# Fitting a minibinder to an archaeal NifU family protein

How do you cover a surface where greasy side chains sit next to charged ones, and helices give way to polar loops? Burying the greasy parts usually pays, but any polar group stripped of its water needs a new partner. That is the problem posed by this site on a NifU family SUF system FeS assembly protein from Archaea.

The target sequence: MDKTLIRELLADHSQNPRNYGTLTDPDIEHETSNPQCVGPTHPEGDEIAVTVKLSDEKPPVVETVQFTGRGCTLSQATASLLTEQMIGTPATDIVEWDSETLEDLVGMDLTPSRLRCAELALVAFRNAVEDR

The starting minibinder, 94 residues long: GKSKIEKDIDFLDNYSKKNLGGVNEKNYPTLKEFEKMDLSDAMEDAFFDLLDLALYSPEPIPDEKIDEVLSDLSEEERKLSIVMFKKFLRRLAQ

Predicted starting complex, target first:
Amino acid sequence: MDKTLIRELLADHSQNPRNYGTLTDPDIEHETSNPQCVGPTHPEGDEIAVTVKLSDEKPPVVETVQFTGRGCTLSQATASLLTEQMIGTPATDIVEWDSETLEDLVGMDLTPSRLRCAELALVAFRNAVEDR
Amino acid sequence: GKSKIEKDIDFLDNYSKKNLGGVNEKNYPTLKEFEKMDLSDAMEDAFFDLLDLALYSPEPIPDEKIDEVLSDLSEEERKLSIVMFKKFLRRLAQ
Repeated sequence: MDKTLIRELLADHSQNPRNYGTLTDPDIEHETSNPQCVGPTHPEGDEIAVTVKLSDEKPPVVETVQFTGRGCTLSQATASLLTEQMIGTPATDIVEWDSETLEDLVGMDLTPSRLRCAELALVAFRNAVEDR
Repeated sequence: GKSKIEKDIDFLDNYSKKNLGGVNEKNYPTLKEFEKMDLSDAMEDAFFDLLDLALYSPEPIPDEKIDEVLSDLSEEERKLSIVMFKKFLRRLAQ
């Protein structure tokens, strides 16, 4: 595992996020914050909002997803990485993604505090599905 | 003018001189050697926090913010973290 390359990837995805924005007329949406995901630039906690368009298929598949947020490198980079993987995936599969999914996506083991930051977009997605 | 990353490197040099007594980077691992090391949870967290400061902090970065990020580390861990993070930023700037 090459942590230098992983940190470069995280820097890129935080500074050049994919799927960044807010969809008009989303099928589901949610904004999540976590006061336990804090950093030196966001002491009040990180925030992620997702907006999602779902297919008419059963189970529904993510057609489009966008996110906005404020936070640390890790929460923003994982939101960018996660949203790329969500497109084309059944929503029922995404809600089952867990900490191992997050560590595999990032390519390194994460401390418990970093997992709280890495999970924000996934938690927002799960909550958006639950609110449906 | 200097990029944000180049400015961050200069800031970390100044911080190291003021607070850590200057270090000879030749006595420290290369990035390739460093990636094989098992870091404590505190050092891993410090690296994410240093990355946050480099990418998101307004300029100038207060010494107090760096002190906070490094607060749980021993003096030798602080030196290792700063040296290796500067090497990482130089790679990022290439």

Every structure and every verdict on binding here comes from computation, not experiment. Each mutant carries one change to the binder and is compared with the parent, meaning the best design so far.

## Along helices 2 and 3

The first mutant carries L53I, in binder helix 3, where leucine rests against the target's P40. The predicted effect on binding is neutral, so the parent stays. Isoleucine touches the same proline, and the binder's K65 now leans on it too. Either isomer seems able to supply this nonpolar contact.

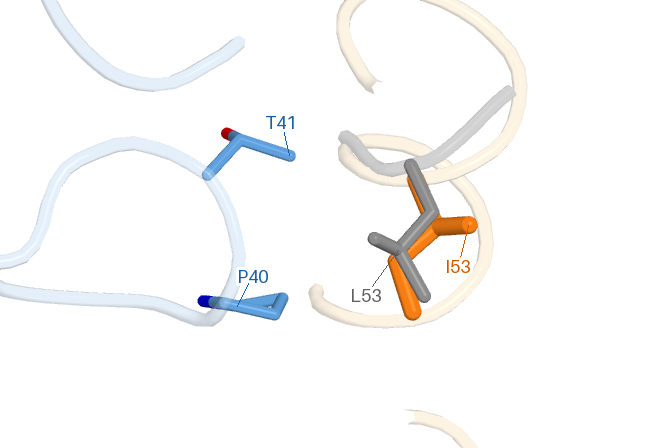
L53I beside target P40 and T41, with the old side chain in gray, the new one in orange and target residues in blue. Here and below, any dashes link polar atoms that lie close in one sampled model; the text goes by what most predictions agree on, which may be fewer bonds.

E35L replaces a helix 2 glutamate that lies against the target's D2, acid next to acid. The computed binding call is a large loss. Leucine reaches target K3, T4 and R7, but the salt bridge from binder E44 to target K3 disappears, along with some helix 3 packing. The acid apparently offers something that outweighs the repulsion.

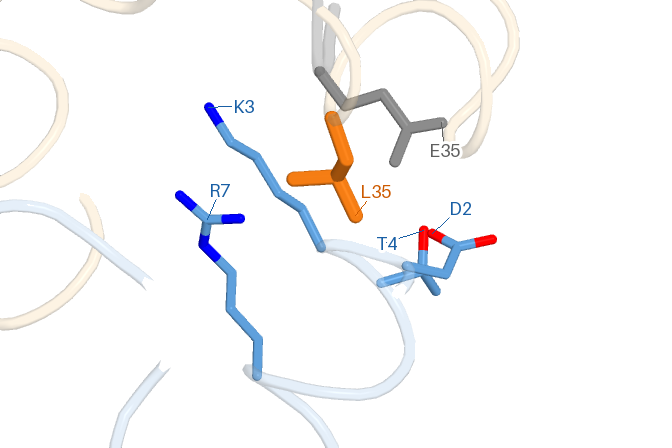
E35L with target D2, K3, T4 and R7.

E35V puts a shorter, branched side chain in the same spot beside target D2. Carrying it, the modelled complex appears less stable than the parent. Valine touches target D2 and T4, but its side chain cannot form hydrogen bonds, which may matter at this polar edge.

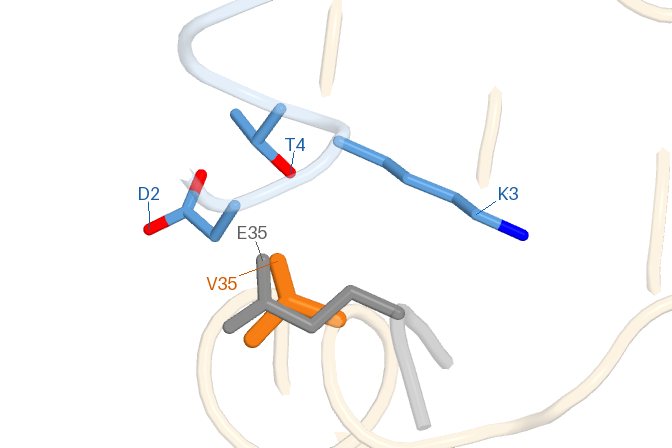
E35V with target D2, K3 and T4.

Back on helix 3, L55H changes a leucine that spans target A11, Q15 and T73. The predicted effect on binding is negative. Histidine keeps only the contact with Q15. Its flat, polar ring is probably a poorer match than leucine for the methyl groups of alanine and threonine.

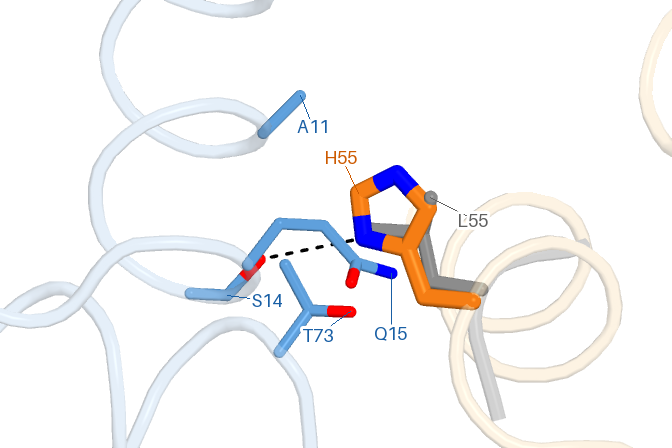
L55H with target A11, S14, Q15 and T73.

Next door, Y56N trades a tyrosine lying against target T41 and T73 for a small amide. The computed binding call is no change, and the parent is kept. Asparagine still touches T41 and hydrogen bonds to T73, while binder L55 loses its contact with that residue. These shifts may cancel out, and the aromatic ring looks dispensable.

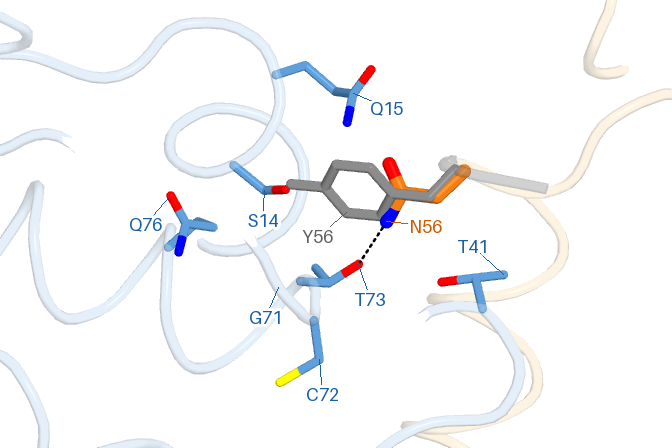
Y56N among target residues including T41, G71, C72 and T73.

D52F replaces an aspartate that sits against target P40 and C72 and hydrogen bonds to both the backbone and side chain of T73. With this change, the predicted complex appears far less stable than the parent. No reliable binding arrangement emerges, so there are no new contacts to read. Phenylalanine cannot make those hydrogen bonds, and it may also be too bulky for the spot.

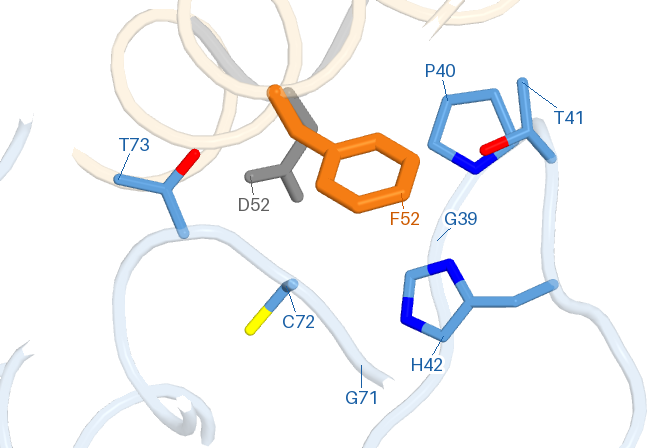
D52F with target residues including P40, C72 and T73.

E35M offers a long, flexible side chain in place of the glutamate beside target D2. The predicted effect on binding is strongly negative. Methionine settles against target K3 and T4, while binder F48 and L55 lose touch with target L74 and T73, respectively. Leucine, valine and methionine all fall short, suggesting that polarity matters here more than hydrophobic contact.

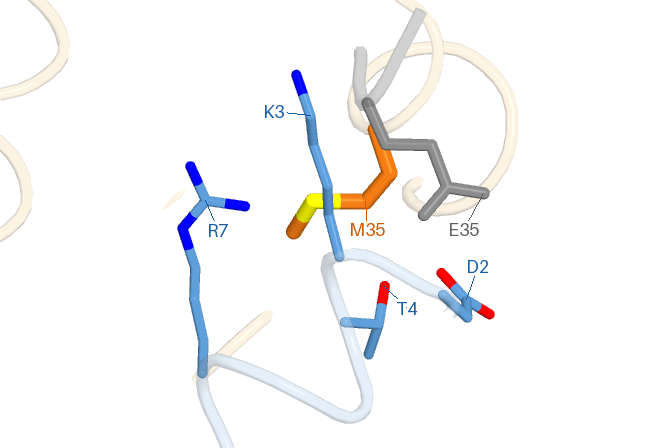
E35M with target D2, K3, T4 and R7.

## The target's leucine patch and neighboring loops

L51F enlarges a binder leucine that touches target T73. The computed binding call is a loss. The ring reaches target R7, L10 and A11 as well as T73, but binder F48 gives up target L10, and binder F88 gives up target E8. The larger residue may be gaining its contacts by crowding its neighbors.

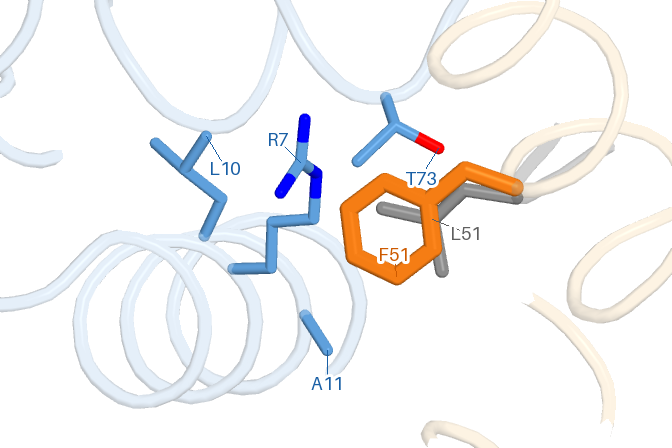
L51F with target R7, L10, A11 and T73.

F48R puts a charge where phenylalanine nestles among target L10, L74, M108, L110 and R114. The modelled complex appears much less stable than the parent. The binder docks differently, with R48 touching target R114, hydrogen bonding to the backbone of V38 and using its own backbone to bond with S113. Burying a charge in the original greasy patch is probably too costly.

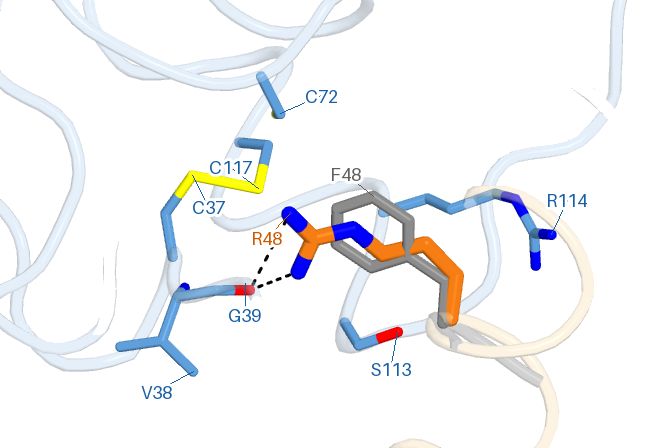
F48R, with the old binder laid onto the new pose, near target residues including V38, S113 and R114.

Y56K swaps the tyrosine against target T41 and T73 for lysine. The predicted effect on binding is positive, and this mutant becomes the parent. Lysine keeps both threonine contacts, adds target H42 and hydrogen bonds to target S14, though some packing elsewhere is lost. Since asparagine makes no difference here, the benefit may come from a long, flexible chain with an amine at its tip.

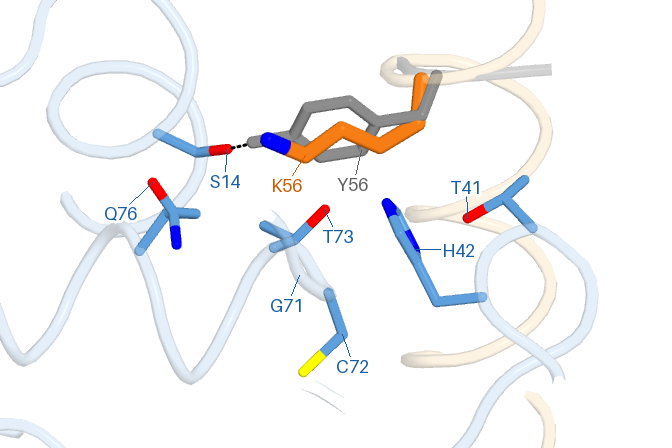
Y56K among target residues including S14, T41, H42 and T73.

On that parent, F48W enlarges a ring that now touches target L10, L74 and R114. The computed binding call is a gain, and W48 is carried forward with K56. Tryptophan holds those contacts and extends to target R7 and M108, while binder K56 picks up target G71 and binder F88 regains target T4. The broader ring likely fills the patch more completely without bringing in a charge, as arginine does.

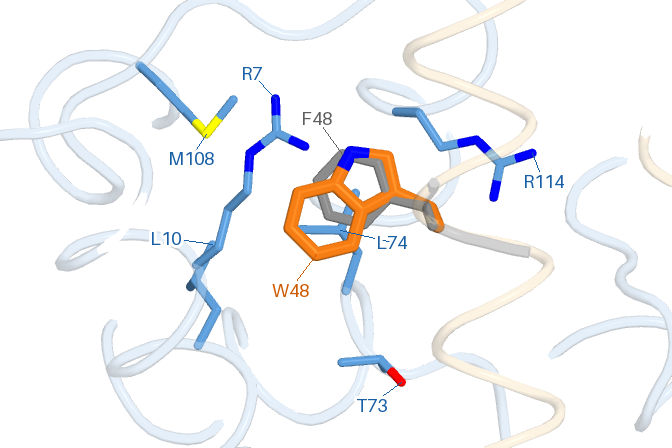
F48W with target R7, L10, T73, L74, M108 and R114.

## Around the target's R7 and R114

L39M alters a binder loop residue that only grazes target R7. Carrying it, the modelled complex appears about as stable as the parent, which stays in place. Methionine finds no lasting contact with the target, so this position probably contributes little to the interface.

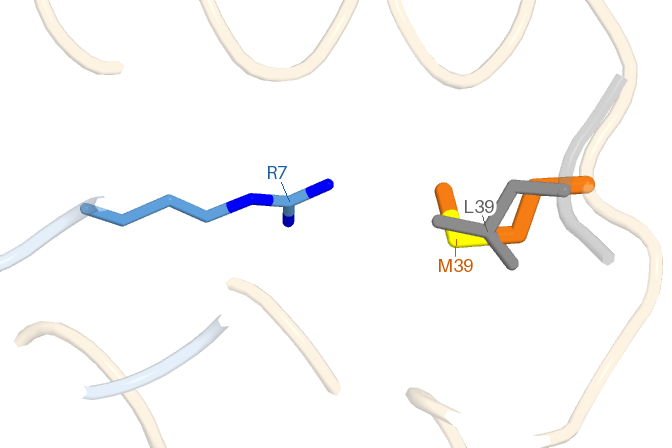
L39M near target R7.

D45A trims a helix 3 aspartate that lies against target T111 and R114, hydrogen bonding to the first and forming a salt bridge with the second. The predicted effect on binding is strongly negative. Alanine manages only a hydrogen bond from its backbone to R114. Binder D41 also loses target T111, and binder W48 loses target R7, suggesting that the aspartate helps seat this whole stretch of helix.

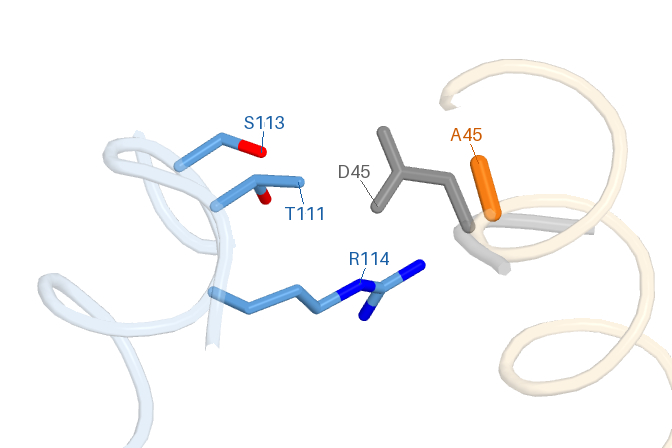
D45A with target T111, S113 and R114.

On binder helix 5, F88E replaces a ring that lies across target T4, R7 and E8. The computed binding call is a large loss. Glutamate forms a salt bridge with R7 but leaves T4 and E8, and binder W48, L51 and L55 also lose contacts. An ion pair seems a poor exchange for the ring's broad coverage.

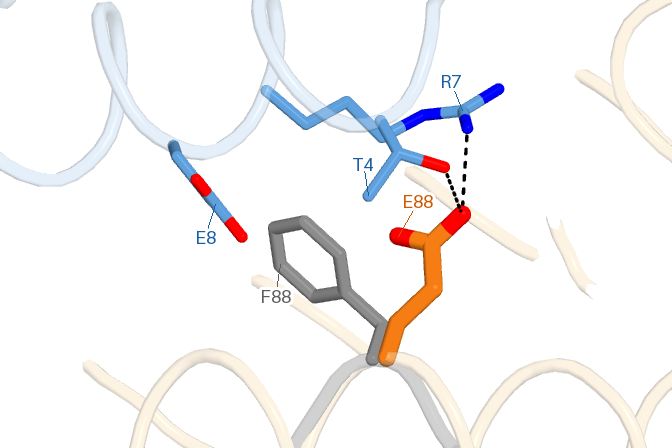
F88E with target T4, R7 and E8.

## The target's N-terminal stretch

E35D shortens the acid beside target D2, which in the current parent also hydrogen bonds to the backbone and side chain of target T4. With this change, the predicted complex appears more stable, and the mutant becomes the parent. Aspartate keeps those hydrogen bonds and rests against target K3 and T4 instead of D2, although that like charge remains close. The shorter acid may fit the start of the target helix more snugly, making bonds that none of the nonpolar replacements can.

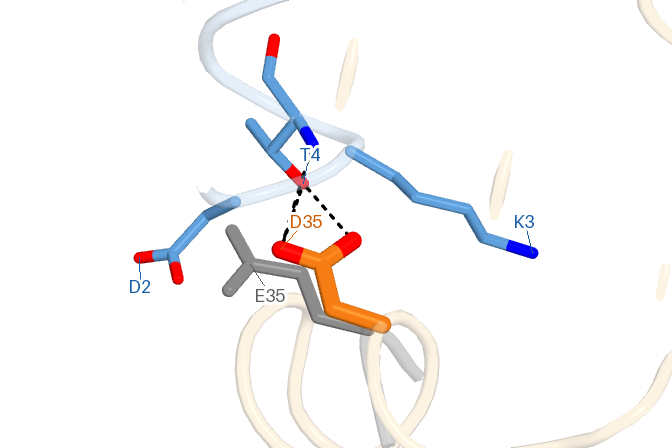
E35D with target D2, K3 and T4.

F88K puts a positive charge in place of the ring covering target T4, R7 and E8. The predicted effect on binding is strongly negative. Lysine hydrogen bonds to T4 but sits near the like charge of R7, and binder L55 loses target Q15. Repulsion may contribute, but both charges fare badly here, so the missing ring is the likelier common cause.

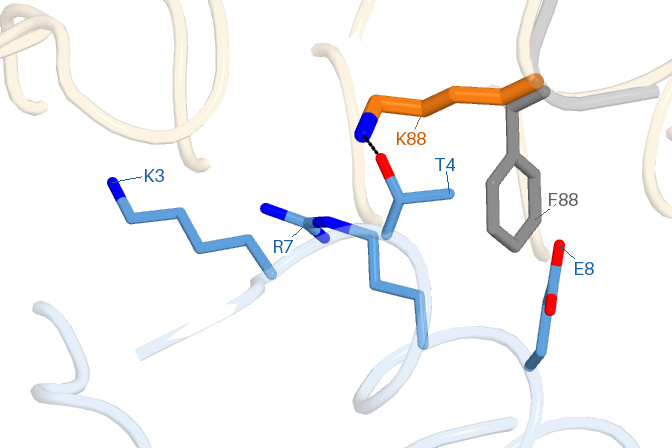
F88K with target K3, T4, R7 and E8.

F47D introduces an acid where a helix 3 phenylalanine leans on target R7. The computed binding call is a loss. Aspartate stays against R7 and forms a salt bridge with it, and new hydrogen bonds appear elsewhere. However, binder E44 loses its packing against target T111, as does binder D45 against T111 and R114. The new ion pair may come at the cost of how well helix 3 sits.

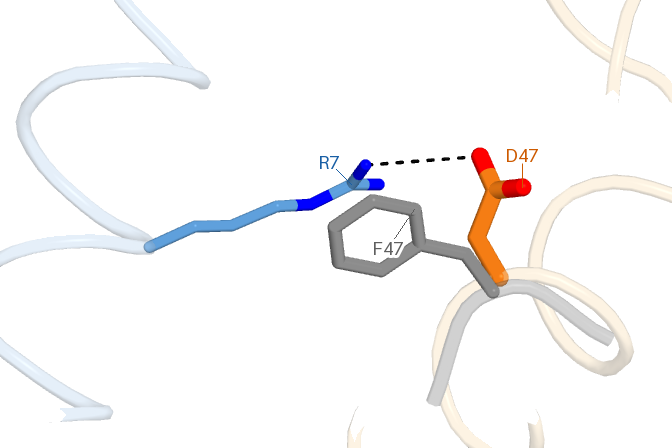
F47D beside target R7.

## What this surface asks of a binder

The best design of the series combines Y56K, F48W and E35D. It is predicted to bind far better than the start, and its interface is modelled with confidence.

Its sequence: GKSKIEKDIDFLDNYSKKNLGGVNEKNYPTLKEFDKMDLSDAMEDAFWDLLDLALKSPEPIPDEKIDEVLSDLSEEERKLSIVMFKKFLRRLAQ

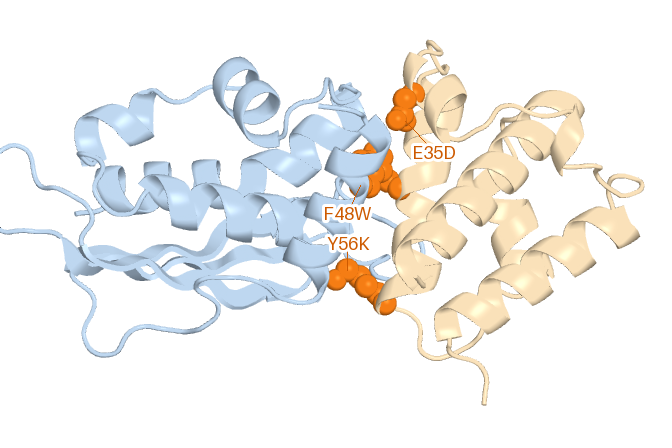
The whole final complex, with the target in pale blue, the binder in pale orange and the side chains that differ from the start as orange spheres.

The predictions favor an interface built on binder helix 3, with a large aromatic residue flanked by acids. Tryptophan does best among those tried at position 48, over target L10 and L74. On either side, binder D45 engages target T111 and R114, and binder D52 hydrogen bonds to target T73.

Around that center, the models prefer phenylalanine at binder positions 47 and 88, both against target R7, and leucine at 51 and 55. At the edges, they favor a short acid at 35 to bond with target T4, and lysine at 56 to reach the target's loops. Binder positions 39 and 53 tolerate the conservative swaps tried.

The changes to avoid, by these predictions, are nonpolar replacements for the acids at 35, 45 and 52, a bulky ring at 51, a polar ring at 55, and charged replacements for the aromatics at 47, 48 and 88, even when a new salt bridge is on offer.